Sequence changes in a minibinder for a Herbaspirillum DUF5625 protein

Target, a DUF5625 family protein from unclassified Herbaspirillum: MNTVISLLLVLAGTTFLAGCESQTNAGAHQLPYRMKFDLADVGADYEFQVDVKKPGMYAVSVTFYTRHLNEYSHFLDKDTTPAESAHLFKMMGSRFDPLTREWTDIGMPATFRVQLIRDSDNHQLFDRVLTRQSTNGTFKGRTAQLVQHELPPGTYVVRISYLEGICALFPLKGVISFYNTLPPK

Starting binder: DYKEKFKKFAKEQGVDLSDPLKARKAKLEFILAEMKDPETAKLLKERIKEYEKFIKIVEKFKEKEEKQ

Predicted complex (target, then binder):
Amino acid sequence: MNTVISLLLVLAGTTFLAGCESQTNAGAHQLPYRMKFDLADVGADYEFQVDVKKPGMYAVSVTFYTRHLNEYSHFLDKDTTPAESAHLFKMMGSRFDPLTREWTDIGMPATFRVQLIRDSDNHQLFDRVLTRQSTNGTFKGRTAQLVQHELPPGTYVVRISYLEGICALFPLKGVISFYNTLPPK
Amino acid sequence: DYKEKFKKFAKEQGVDLSDPLKARKAKLEFILAEMKDPETAKLLKERIKEYEKFIKIVEKFKEKEEKQ
């Protein structure tokens, strides 16, 4: 058996790949963290790590944009028309009930599982399935806050499953966010 | 790997993952098996029953079309 050749191949492969590859901390992201996802990809799972440096209140949210976020950042003009904004409001905003004379929240027409796990001991801080969560408007979309949790400093694993979504969502651009909810802004 | 755990679960249940309704139902069942929150577990069970109804309806339509 050529043990020396096998050992050199393993050492060369492992050592050079580990040593040559950037240790970019790809496992733990700085905050705020945002990731794009495809709203047509129902059933997909997402997982990321975040580094919480300050104790505070943190949130996981989904934003439904009418246009791609990169397109917005490159345009000086409005990239969301009044018709697009009204469509989002009809889909996931609020409805006035003329019988009760109250505004009622429609909620997002989607379902997500959100897990929040402390990385140091794998303790699960949160595990819920969220459906019809309330949304708030932004300049170009609507945001649903899925979870809010008080966190001490540390590394956390966030896992999100996109379980259900209506077809009307598929042309929209989805963004998952993890951020500190405390003012000051 | 969570994705691989789900694939193994679906294979053990004999689920055709290329069928989107059956895949979604299997995903909810996979989550239900590990769900500790009783309110969330109740939600999952109700949704699974709804998918079972939809699957039966779709299969009836497919049987009818195959005979045509």

Every structure and change in binding described here is predicted, not measured.

Problem 1. Could you tell me whether K27F with M35T improves the binder's affinity? Solution. No, predicted affinity drops sharply. In helix 2, binder K27 forms a salt bridge with target D45 and a hydrogen bond to the target's G43 backbone, while binder loop residue M35 rests against target D127. The candidate has no reliable pose. Phenylalanine can make neither of lysine's bonds, a plausible cause, but the mutations cannot be separated here.

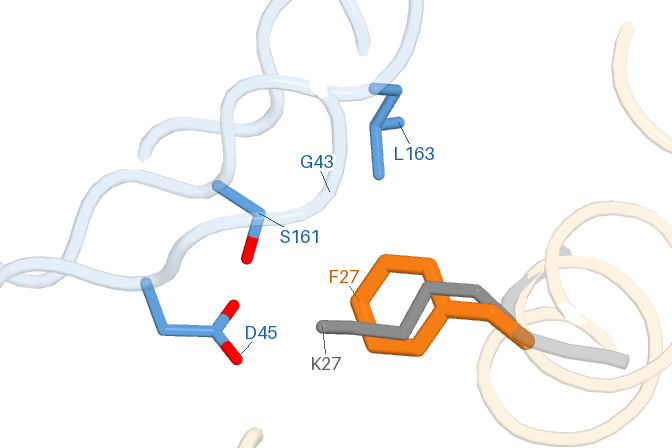
K27F overlaid on the parent pose, with the old side chain gray, the new one orange, and target G43, D45, S161 and L163 blue. Throughout, dashed lines are the polar contacts of just the one model drawn; the text goes by what most predictions agree on, which may be fewer bonds.

Problem 2. Would ordering R24Q give me a better binder? Solution. No, a far worse one is predicted. Binder R24, in helix 2, only grazes target V42, yet with glutamine the binder cannot be placed confidently. So slight a contact does not explain the loss.

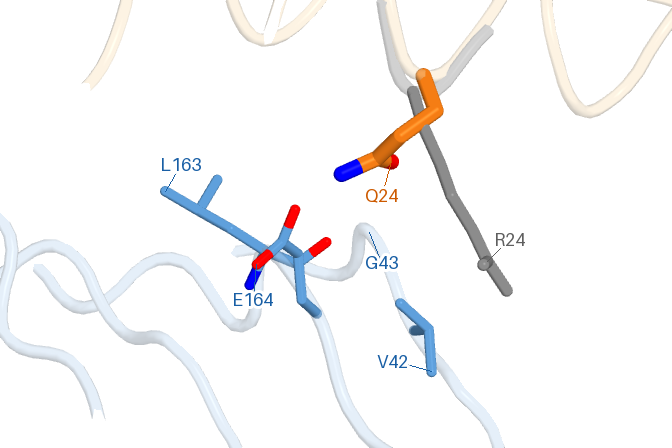
R24Q overlaid on the parent pose, near target V42, G43, L163 and E164.

Problem 3. Weaker or stronger: the binder with M35L and E39D? Solution. Weaker, as modelled. Binder M35 lies against target D127, and E39 in binder helix 3 brushes target R128. Both replacements keep the general chemistry but shorten the reach. That may matter, though the new pose is uncertain and neither mutation is tested alone.

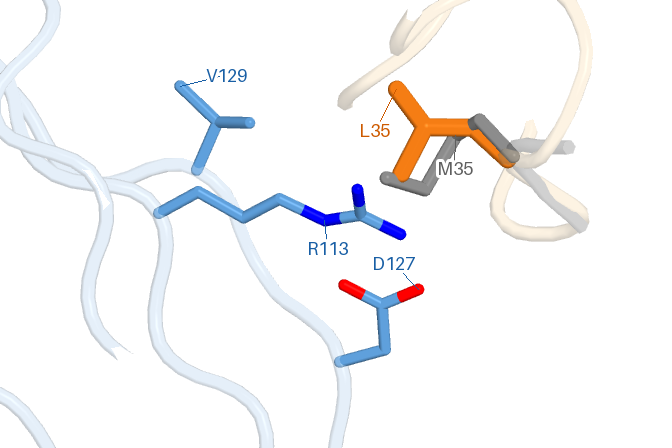
M35L beside target R113, D127 and V129.

Problem 4. Might you tell me if E29K makes this a weaker binder? Solution. Not weaker, just about equivalent in the prediction. Neither side chain at this helix 2 position keeps a contact with the target, which probably explains why reversing the charge is tolerated. The mutation is not kept.

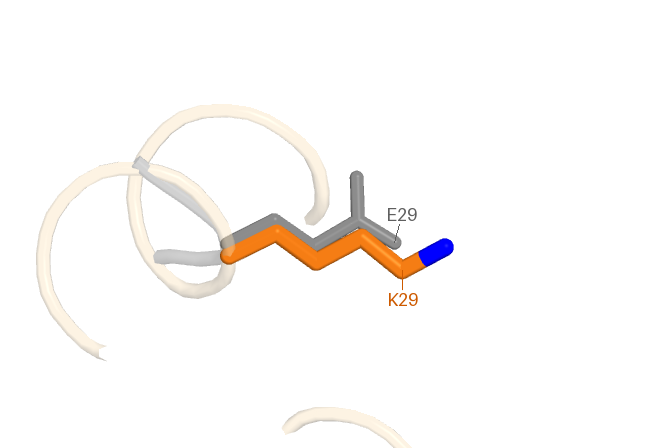
E29K, with no target residue close enough to draw.

Problem 5. Does R47L improve complementarity at the interface? Solution. No, predicted binding worsens greatly. Binder R47 reaches from helix 3 to form a salt bridge with target E164. Leucine is shorter and uncharged, so losing that pairing is the likely reason no dependable pose emerges.

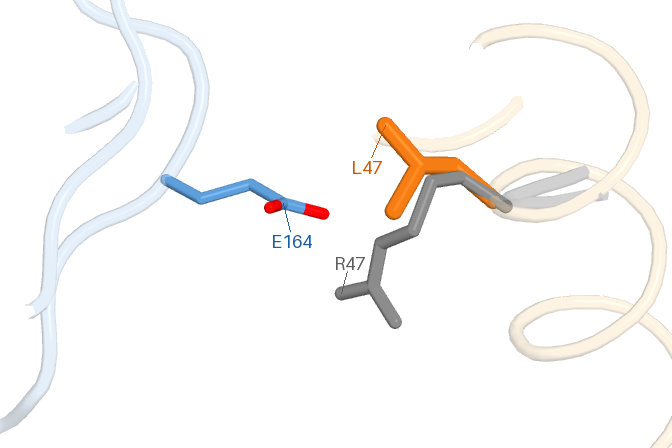
R47L overlaid on the parent pose, with target E164.

Problem 6. Could you tell me whether Y51H improves affinity? Solution. No, computed affinity drops. Binder Y51, a turn beyond R47, also bonds to target E164, through a hydrogen bond. Histidine can donate such a bond but may not reach as far as the tyrosine hydroxyl; its placement is unresolved.

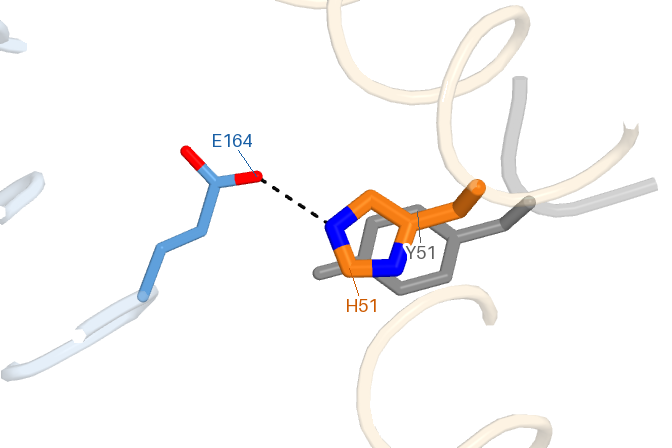
Y51H beside target E164.

Problem 7. Would ordering E39N give me a better binder? Solution. No, an equivalent one is expected. Binder E39 has only a glancing contact with target R128, and asparagine holds none steadily. The negative charge seems dispensable here, and the parent sequence stays.

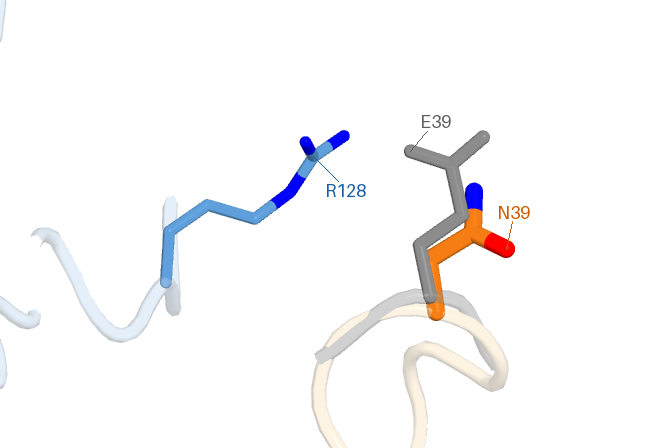
E39N beside target R128.

Problem 8. Weaker or stronger: the binder with E34M? Solution. Much weaker, by prediction. Binder E34, in helix 2, both lies against target R113 and forms a salt bridge with it. Methionine could supply packing but no charge, and the candidate finds no convincing pose, suggesting that the charge is important.

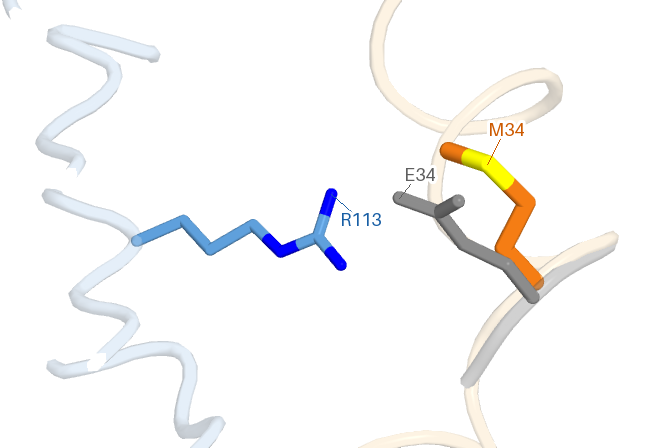
E34M beside target R113.

Problem 9. I was wondering whether E34A with L44M makes this a weaker binder. Solution. Yes, far weaker as modelled, with no trustworthy pose. Alanine removes the carboxylate that pairs with target R113, while binder L44, in helix 3, only skims target V129. The result agrees with E34M, although L44M may contribute.

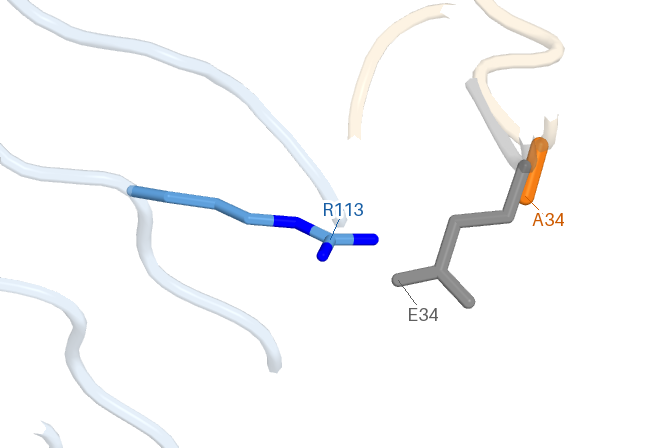
E34A beside target R113.

Problem 10. Does E39Y improve complementarity with the target? Solution. No, predicted binding worsens, and the pose becomes uncertain. Asparagine gives up the faint contact between binder E39 and target R128 without evident cost, so tyrosine's bulk is a likelier cause than the lost charge.

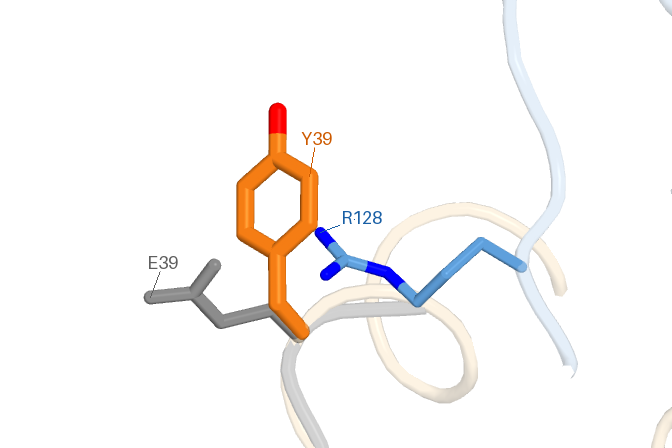
E39Y overlaid on the parent pose, with target R128.

Problem 11. Could you tell me whether K8Q with A41I improves affinity? Solution. Yes, predicted affinity improves, and both mutations enter the parent sequence. Neither position 8 in helix 1 nor position 41 in helix 3 steadily touches the target, before or after. Elsewhere, binder L43 gains packing against target T131. Helix 3 may settle differently, but neither mutation can be credited alone.

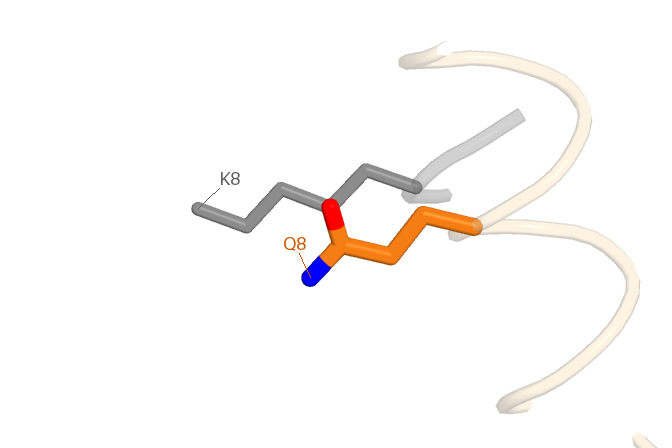
K8Q, with no target residue close enough to draw.

Problem 12. Would ordering T40E give me a better binder than I have now? Solution. No, a far worse one is predicted. In the parent sequence, T40 of helix 3 sits against target R128 and V129. Glutamate keeps both contacts, adding a salt bridge to the first and a hydrogen bond to the backbone of the second. However, binder M35 trades target D127 for V129, and binder D37 and L43 lose their packing against target R128 and V129, respectively. The longer side chain apparently costs its neighbors more than its own bonds repay.

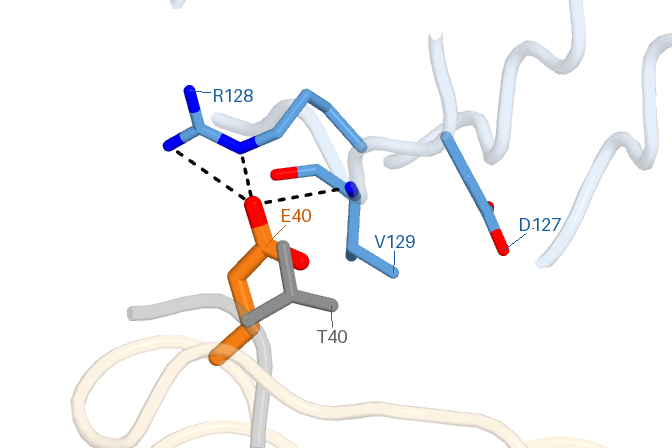
T40E beside target D127, R128 and V129.

Problem 13. Weaker or stronger: the binder with I31L? Solution. Much weaker, as computed. Binder I31, in helix 2, nestles against target R113 and L163, whereas leucine yields no settled pose. The two are alike in size and hydrophobicity, so the fit probably depends on where the side chain branches.

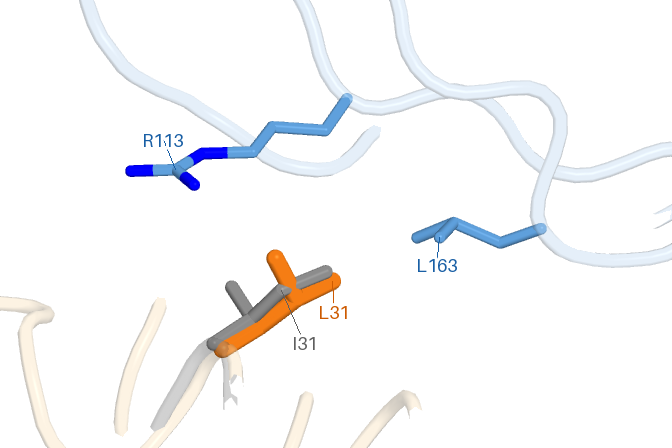
I31L overlaid on the parent pose, with target R113 and L163.

Problem 14. Might you tell me if R24P with Y51L makes this a weaker binder? Solution. Yes, a weaker binder is predicted. Binder R24 lightly touches target V42, L163 and G165, while binder Y51 packs against and hydrogen-bonds to target E164. Neither replacement holds a contact, the pose shifts, and binder Y2 loses its packing against target D45. The missing hydroxyl, strain from proline in helix 2, or both could be responsible.

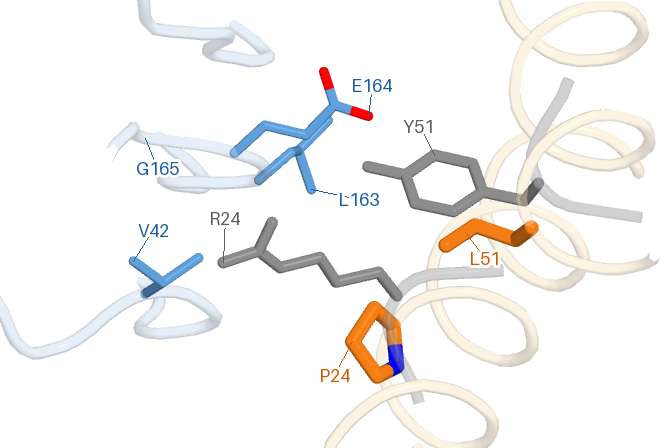
R24P and Y51L with target V42, L163, E164 and G165.

Problem 15. Does K27G with T40V improve complementarity at the interface? Solution. No, modelled binding worsens greatly, and no clear pose remains. Glycine removes the lysine that bonds to target G43 and D45, and may loosen helix 2. Valine preserves threonine's shape beside target R128 and V129 but lacks its hydroxyl. Both candidates lacking binder K27 fare badly, though each carries a second mutation.

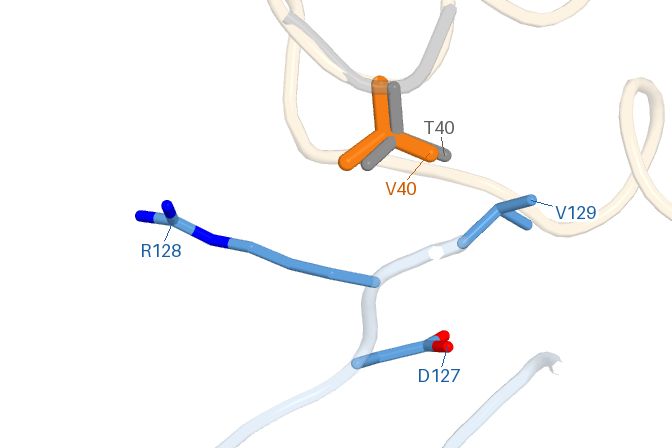
T40V overlaid on the parent pose, near target D127, R128 and V129.

Problem 16. Could you tell me whether T40S improves affinity? Solution. Yes, predicted affinity improves, and the mutation is kept. Serine gives up threonine's packing against target R128, stays against target V129 and gains a hydrogen bond to its backbone. Binder K27 and M35 also gain packing against target L163 and R113, respectively. Dropping a methyl group may let the hydroxyl reach the backbone without the disruption seen with glutamate.

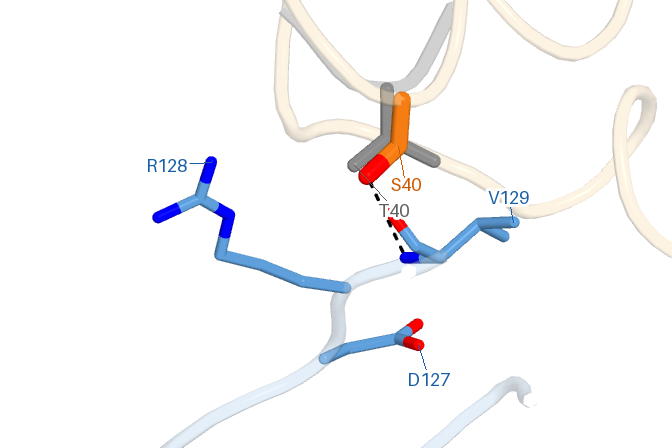
T40S beside target D127, R128 and V129.

The best design carries K8Q, T40S and A41I, has a confidently modelled interface, and is predicted to bind far better than the start: DYKEKFKQFAKEQGVDLSDPLKARKAKLEFILAEMKDPESIKLLKERIKEYEKFIKIVEKFKEKEEKQ

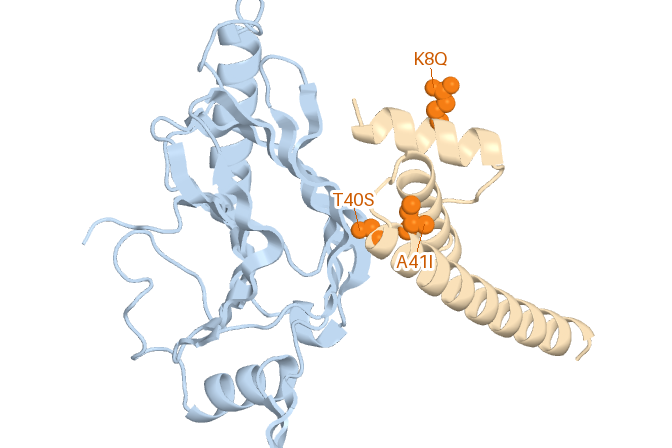
The final complex, with the target pale blue, the binder pale orange and the mutated side chains as orange spheres.

The predictions favor a binder that meets this target's charges around a closely fitted hydrophobic patch. On binder helix 2, that means lysine at 27 for target D45 and G43, isoleucine at 31 for target R113 and L163, and glutamate at 34 for target R113. On helix 3, it means a small hydroxyl side chain at 40 for the target's V129 backbone, with arginine at 47 and tyrosine at 51 for target E164.

In the final model, binder Y2 and M35 also engage target R113, binder D37 and E39 pair with target R128, and binder L28, L43 and L44 add hydrophobic packing, though most of these are not tested singly. The predictions also favor keeping binder R24 and the pair Q8 and I41, for reasons the contacts leave unclear. They disfavor removing the binder's charge at 34, 47 and probably 27, changing the branching at 31, shortening 51, or placing tyrosine at 39 or glutamate at 40.